Biochemist: The starting design is a 66-residue minibinder against a peptidase A2 domain-containing protein from a Desulfobacteraceae bacterium.

Target: MIHLYDNYHYNPPAPVLPIIIRIPDSIKQLTTDALVDTGADITCLPRAFIATLRAERASTYDVFAINGVSVGPSDSYFLEFELAGMKELVEVIAIGDEPILGRNLINEFTIQLYGPKQKLEIKSHTK

Starting binder: MTIKEAAKAAKKYREPFAAELPDGRTVTFQIEPSGRESYVYDYEGNFDPEEMLRLFEEFKEAVRAQ

The predicted pose of the binder on its target:
Amino acid sequence: MIHLYDNYHYNPPAPVLPIIIRIPDSIKQLTTDALVDTGADITCLPRAFIATLRAERASTYDVFAINGVSVGPSDSYFLEFELAGMKELVEVIAIGDEPILGRNLINEFTIQLYGPKQKLEIKSHTK
Amino acid sequence: MTIKEAAKAAKKYREPFAAELPDGRTVTFQIEPSGRESYVYDYEGNFDPEEMLRLFEEFKEAVRAQ
Repeated sequence: MIHLYDNYHYNPPAPVLPIIIRIPDSIKQLTTDALVDTGADITCLPRAFIATLRAERASTYDVFAINGVSVGPSDSYFLEFELAGMKELVEVIAIGDEPILGRNLINEFTIQLYGPKQKLEIKSHTK
Repeated sequence: MTIKEAAKAAKKYREPFAAELPDGRTVTFQIEPSGRESYVYDYEGNFDPEEMLRLFEEFKEAVRAQ
């Protein structure tokens, strides 16, 4: 499937994908665009999305700088993501102002970036 | 209210607004404080995922055309 880069919220324009997020067995769903970020280890969501979904915390991580000083706690959650017609259970960290798809999710897909045309293609893998 | 009307209201007031689909189902649209488009709904049956994404694209087009 082909998607255009987002030039509305990002400058320069950025590769985004539409996602549907839910708690397993919940009737609430949230649909939004999320940044494809191969530099992110873990998928991140704004805390407001967690509140909207009424998700329950799975874990709390202490994040440390190189000098060993704590930079603060980051709560994690397990959420079901629907992306490119595939459902994946994903651990996310509640941090930042924007949804970011990290490698713990995007590594399950083939993603082609066509920067000069400002579009991307995502393919699911048939098992 | 239609998806176009809900999109205009959500952008103007920065508040959630519900759109009624032709088949009577309701979807609530909102713009996040960051300006990002999203929507949330409680459902008593399934939306097809392709339909949900199509409705989201329609909402985005309506918001961004203003």

How does it sit?

Structural biologist: Its third strand pairs with the target strand around Thr31, and its second helix lies across target Ile20, Asp33 and Tyr8. The structures, and each verdict on whether a swap helps binding, are computed rather than measured. Each design builds on the best so far, the parent sequence, and only improvements carry forward.

Biochemist: Binder Asp42 touches target Ile27 and forms a salt bridge with Lys28. Would p.Asp42Gly hurt binding?

Structural biologist: Yes, it's predicted to hurt. No reliable pose emerges, but glycine presumably costs both the charge pairing and some strand rigidity.

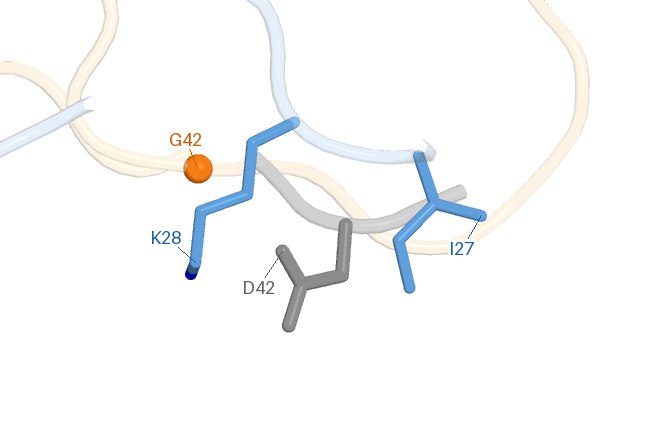
The p.Asp42Gly variant on the earlier pose, with the old side chain gray, the new residue orange, and target Ile27 and Lys28 blue. Dashes in these pictures mark polar contacts in a single prediction; some don't hold up in repeat predictions, and the text doesn't count them.

Biochemist: Val63, in the binder's second helix, only grazes target Tyr8. What happens with p.Val63Leu?

Structural biologist: Predicted binding stays put. Leucine finds no lasting contact, so this position probably contributes little directly.

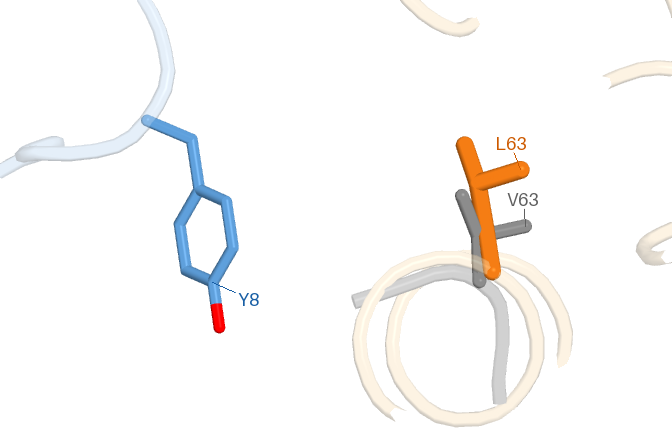
The p.Val63Leu swap beside target Tyr8.

Biochemist: Back at binder Asp42, next to target Ile27 and Lys28, does p.Asp42Glu weaken or strengthen the association?

Structural biologist: It strengthens it in the model and enters the parent sequence. Glutamate retains the salt bridge and Ile27 contact while also resting against Lys28, probably thanks to its extra methylene.

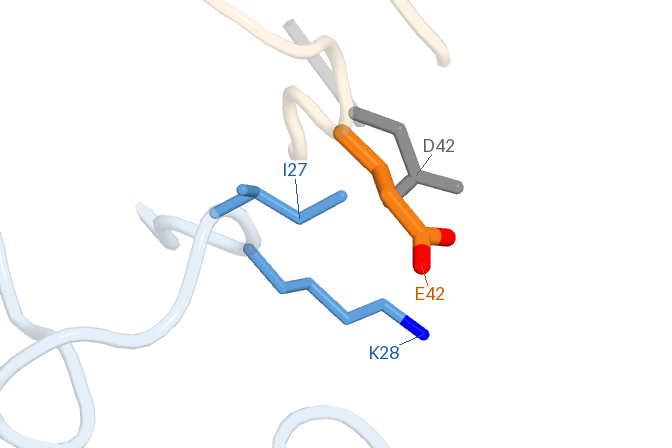
The p.Asp42Glu swap with target Ile27 and Lys28.

Biochemist: Arg64, near the binder's C-terminus, leans on target Tyr8. Is p.Arg64Glu a better binder than the parent sequence?

Structural biologist: No, it's predicted to be poorer. Glutamate still touches Tyr8, but target Asp6 and Asp33 lie nearby and likely repel it.

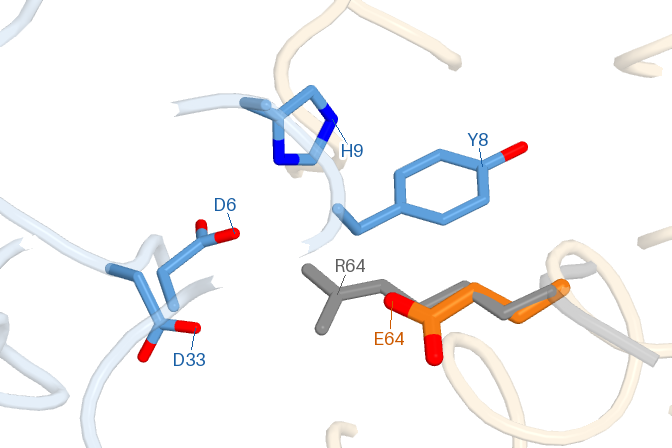
The p.Arg64Glu swap near target Asp6, Tyr8, His9 and Asp33.

Biochemist: Tyr41, in the binder's third strand, pairs its backbone with target Gln29. Is p.Tyr41Glu tolerated without loss of affinity?

Structural biologist: No, computed affinity drops. The backbone bond survives, while binder Arg36 trades target Tyr10 for His9 and Glu98. The contacts don't clearly explain the loss, though glutamate may support the strand less well than an aromatic residue.

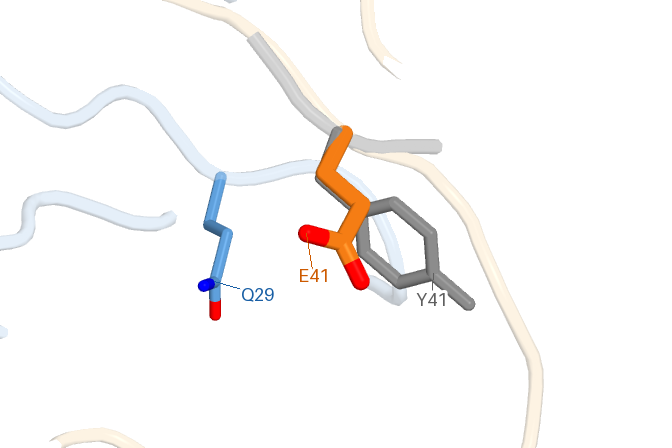
The p.Tyr41Glu swap opposite target Gln29.

Biochemist: Neighbouring Val40 nestles among target Lys28, Leu30 and Thr52. Up, down or flat for p.Val40Thr?

Structural biologist: Down, by prediction. Threonine keeps Lys28 and Leu30 but loses Thr52, and contacts rearrange around binder Ser34 and Arg36. Its shape resembles valine's, which suggests that a hydroxyl suits this patch less than a methyl.

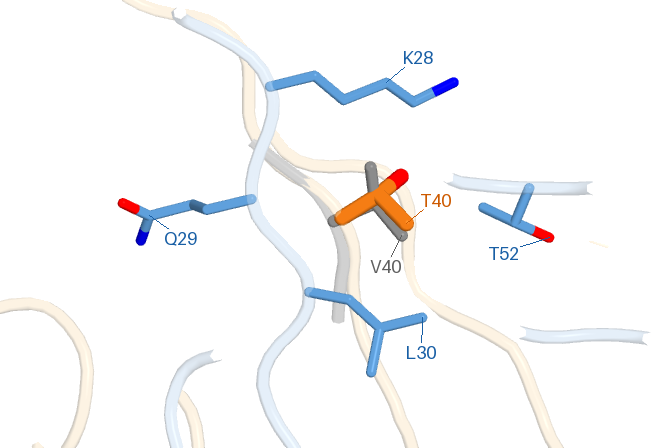
The p.Val40Thr swap among target Lys28, Gln29, Leu30 and Thr52.

Biochemist: Lys60, on the binder's second helix, makes a salt bridge with target Asp33. Would p.Lys60Glu hurt?

Structural biologist: Yes, it's predicted to hurt badly. The design cannot be placed with confidence, but an acid facing Asp33 would plausibly turn attraction into repulsion.

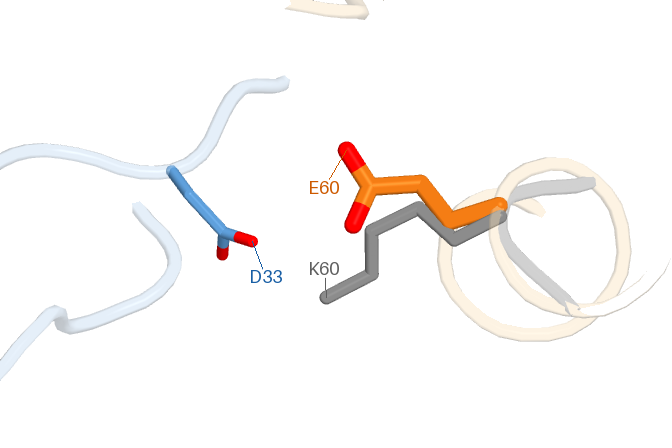
The p.Lys60Glu variant laid onto the earlier pose, with target Asp33.

Biochemist: Binder Tyr39 lies against target Thr31, and their backbones hydrogen-bond. What happens if I introduce p.Tyr39Ala?

Structural biologist: Modelled binding increases, so alanine carries forward. The backbone bond remains. Binder Ser34 gains a bond to the backbone of target Asp97, and binder Arg36 leaves target Tyr10 for His9 and Asp33. Removing the ring may let the strand settle better.

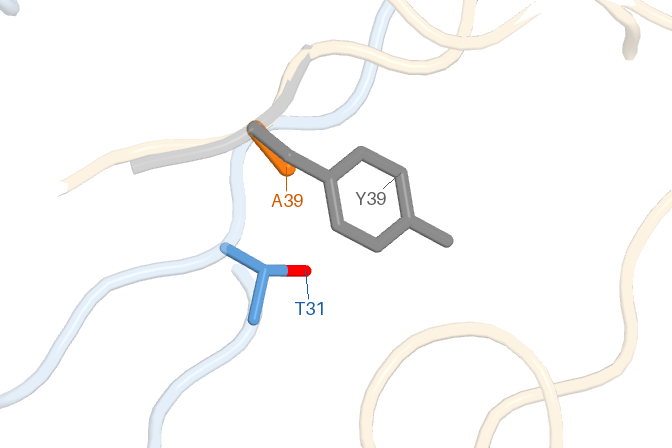
The p.Tyr39Ala swap opposite target Thr31.

Biochemist: Glu32, in the binder's second strand, touches target Phe49. Does p.Glu32Leu weaken or strengthen binding?

Structural biologist: It should strengthen it, and the parent sequence takes up leucine. The side chain reaches target Pro46 and Ala48 as well as Phe49, a nonpolar patch that likely prefers hydrocarbon to a carboxylate.

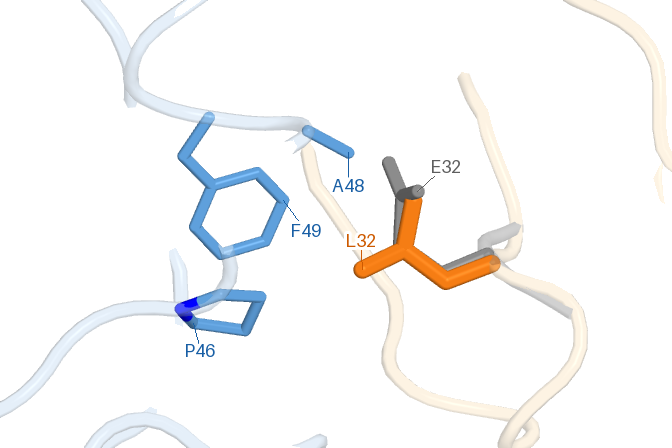
The p.Glu32Leu swap with target Pro46, Ala48 and Phe49.

Biochemist: Ser38, in the binder's third strand, sits against target Leu30 and Phe49. Does p.Ser38Tyr make a better binder?

Structural biologist: No, a far poorer one is predicted. Without a trustworthy pose I can only infer that the ring is too large for the space serine occupies.

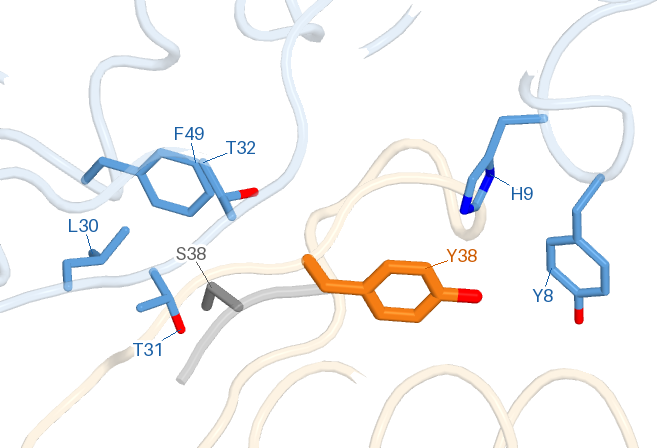
The p.Ser38Tyr variant on the earlier pose, with target residues including Leu30 and Phe49.

Biochemist: Binder Ser34, in a loop, touches target Asp97 and hydrogen-bonds to its backbone. Is p.Ser34Ala tolerated?

Structural biologist: No, affinity is expected to fall. Alanine still touches Asp97, but lacks the hydroxyl that probably anchors the loop. Among other rearrangements, binder Leu32 loses target Pro46 and Ala48.

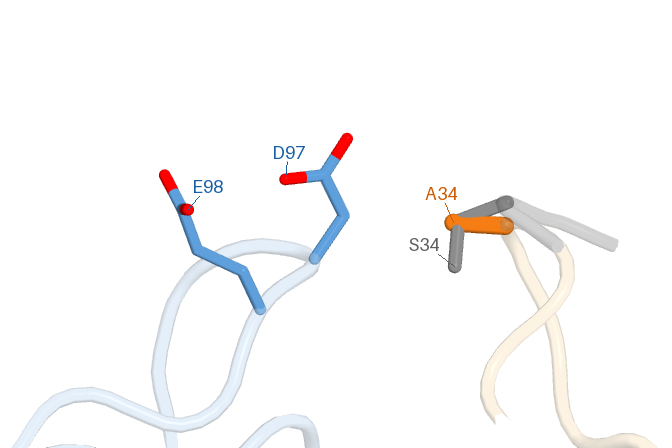
The p.Ser34Ala swap beside target Asp97 and Glu98.

Biochemist: Glu37, in the binder's third strand, bonds to target His9 and, through its backbone, Thr32. It also sits near the like-charged Asp33. Up, down or flat for p.Glu37Arg?

Structural biologist: Sharply down in the prediction. Arginine bonds to target His9, forms a salt bridge with Asp6 and touches Glu98 and Pro99. But the pose shifts, and binder Ser34 and Gly35 lose their hydrogen bonds to the target. That disruption apparently outweighs the new charge pair.

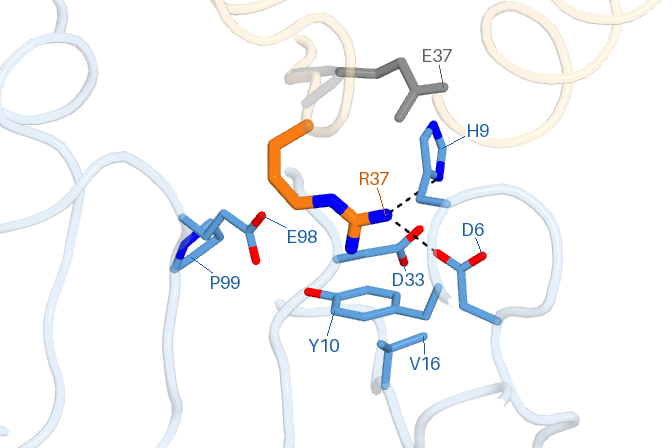
The p.Glu37Arg swap, with the old binder laid onto the new pose, near target Asp6, His9, Asp33, Glu98 and Pro99.

Biochemist: Met52, on the binder's second helix, contacts target Ile20 and Gln29. Would p.Met52Leu hurt?

Structural biologist: Yes, it's expected to. Leucine touches target Thr31 instead, perhaps because a shorter, branched chain cannot follow methionine's path.

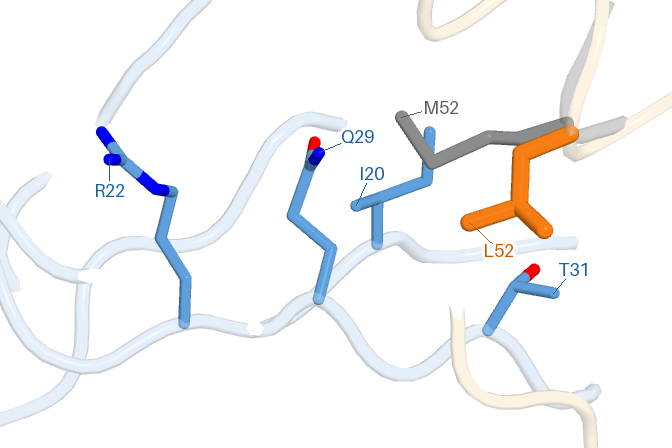
The p.Met52Leu swap among target Ile20, Arg22, Gln29 and Thr31.

Biochemist: Binder Lys60 now rests against target Asp33 as well as pairing with its charge. What happens with p.Lys60Ile?

Structural biologist: Predicted binding decreases steeply. Isoleucine holds no stable contact with the target. Since neutral and acidic replacements both cost so much, the salt bridge itself likely matters.

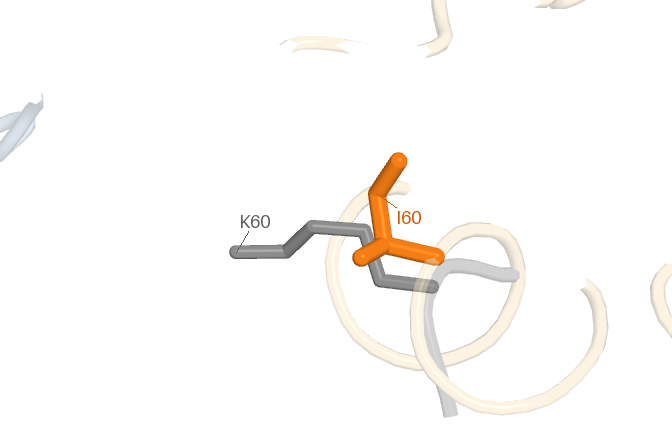
The p.Lys60Ile swap, with the old binder laid onto the new pose.

Biochemist: Binder Pro49, earlier in that helix, meets target Glu82. Does p.Pro49Gly weaken or strengthen the association?

Structural biologist: Neither, according to the model, so proline stays. Glycine only brushes target Ile20 and Glu82, suggesting that proline's contact adds little.

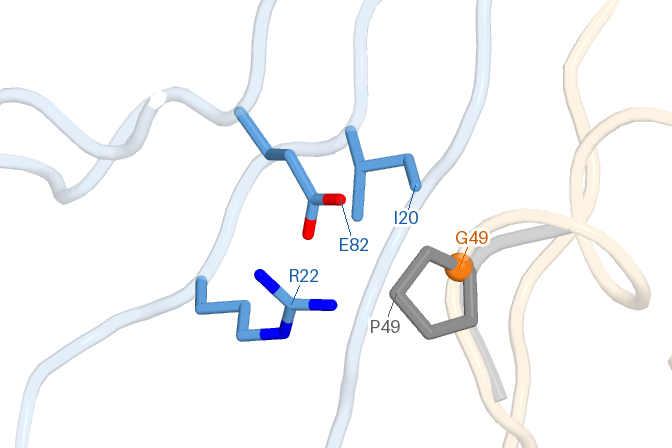
The p.Pro49Gly swap near target Ile20, Arg22 and Glu82.

Biochemist: Besides its backbone pairing, binder Tyr41 now lies against target Gln29 and Thr31 and hydrogen-bonds to the latter. Is p.Tyr41Trp better than the parent sequence?

Structural biologist: No, they're predicted to be on par, and tyrosine remains. Tryptophan reproduces those contacts, so either aromatic seems to serve where glutamate falls short.

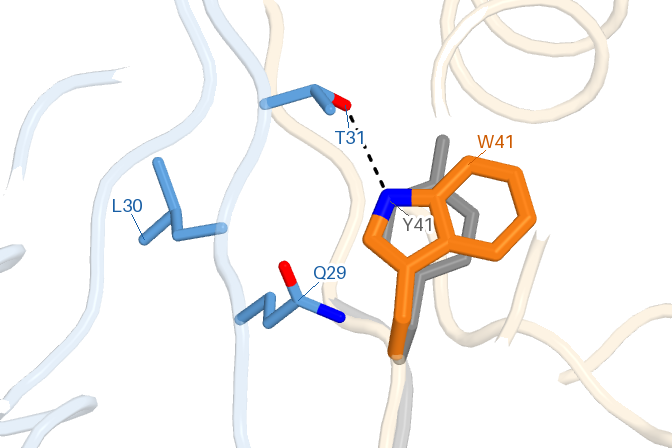
The p.Tyr41Trp swap with target Gln29, Leu30 and Thr31.

Biochemist: In the current parent sequence, binder Glu42 simply rests on target Lys28. Is p.Glu42Ala tolerated?

Structural biologist: No, modelled affinity declines. Alanine still touches Lys28, though binder Tyr41 loses its packing against target Gln29. Even without a clear salt bridge, an acid near that lysine may help, which would also fit the glycine result.

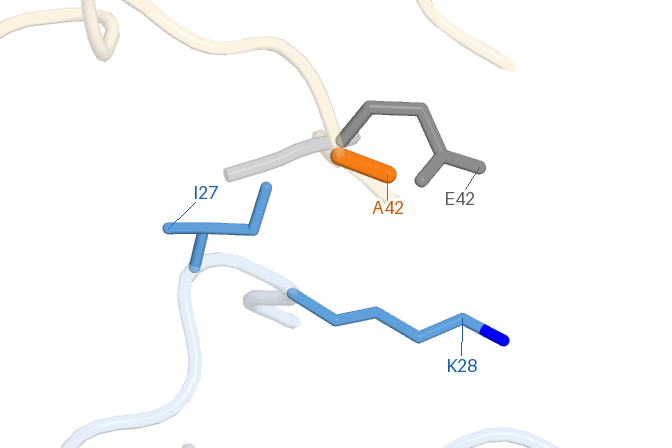
The p.Glu42Ala swap beside target Ile27 and Lys28.

Biochemist: Binder Val63 still just skims target Tyr8. Up, down or flat for p.Val63Pro?

Structural biologist: Down, as computed. Proline makes no persistent contact, and binder Arg36 loses its bridge to target Asp33. Since leucine is tolerated without contact, proline probably does its harm by distorting the helix.

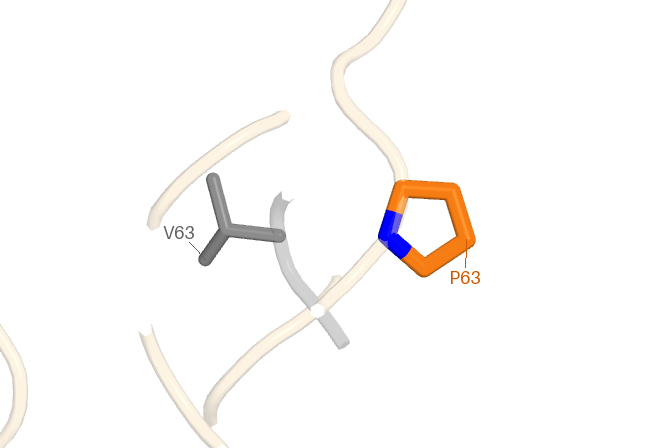
The p.Val63Pro swap, with the old binder superimposed on the new pose.

Biochemist: Arg36, in the binder's third strand, forms salt bridges with target Asp6, Asp33 and Glu98 and touches His9 and Pro99. Would p.Arg36Phe hurt?

Structural biologist: Yes, that's the prediction. The ring fits against target His9, Tyr10, Glu98 and Pro99, but packing seemingly cannot replace a positive charge among those acids.

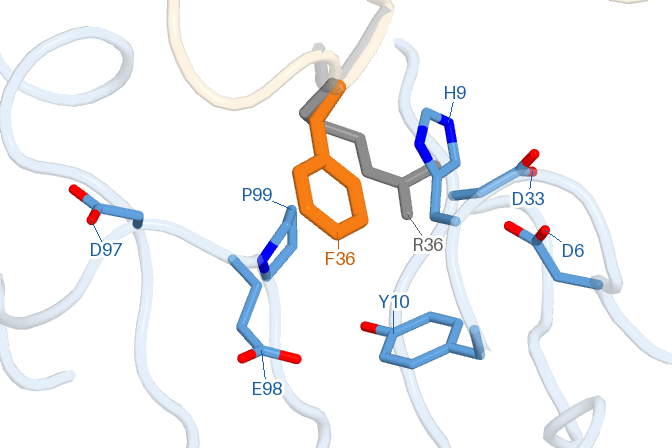
The p.Arg36Phe swap amid target Asp6, His9, Tyr10, Asp33, Glu98 and Pro99.

Biochemist: Which design comes out best overall?

Structural biologist: The one carrying p.Glu32Leu/p.Tyr39Ala/p.Asp42Glu. It is predicted to bind far better than the starting design, with a confidently modelled interface.

Final binder: MTIKEAAKAAKKYREPFAAELPDGRTVTFQILPSGRESAVYEYEGNFDPEEMLRLFEEFKEAVRAQ

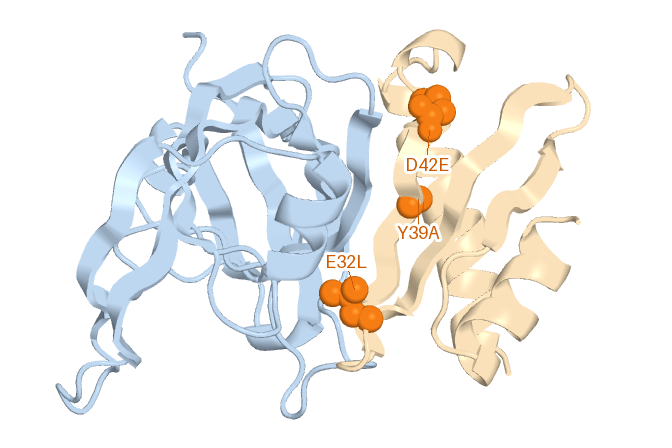
The final complex, with the target pale blue, the binder pale orange, and the p.Glu32Leu/p.Tyr39Ala/p.Asp42Glu side chains as orange spheres.

Biochemist: So what does this target want from a binder?

Structural biologist: The predictions favor a strand that pairs with target Ile27, Gln29 and Thr31 through the backbones of binder residues 43, 41 and 39. Along that binder strand, they favor small residues at 38 and 39, nonpolar valine at 40, an aromatic at 41, and glutamate at 42 beside target Lys28.

They also favor positive side chains facing the acidic patch of target Asp6, Asp33 and Glu98: binder Lys60 above all, with Arg36 and Arg64. Binder Leu32 covers the nonpolar patch around target Phe49, and flexible binder Met52 reaches target Ile20. Binder Ser34 and Glu37 supply hydrogen bonds to target Asp97 and His9, respectively.

The largest predicted losses come from removing the binder's positive charge at 60, putting a bulky ring at 38, or placing arginine at 37, however inviting the nearby acids look. Binder positions 49 and 63 appear more forgiving, though proline at 63 is best avoided.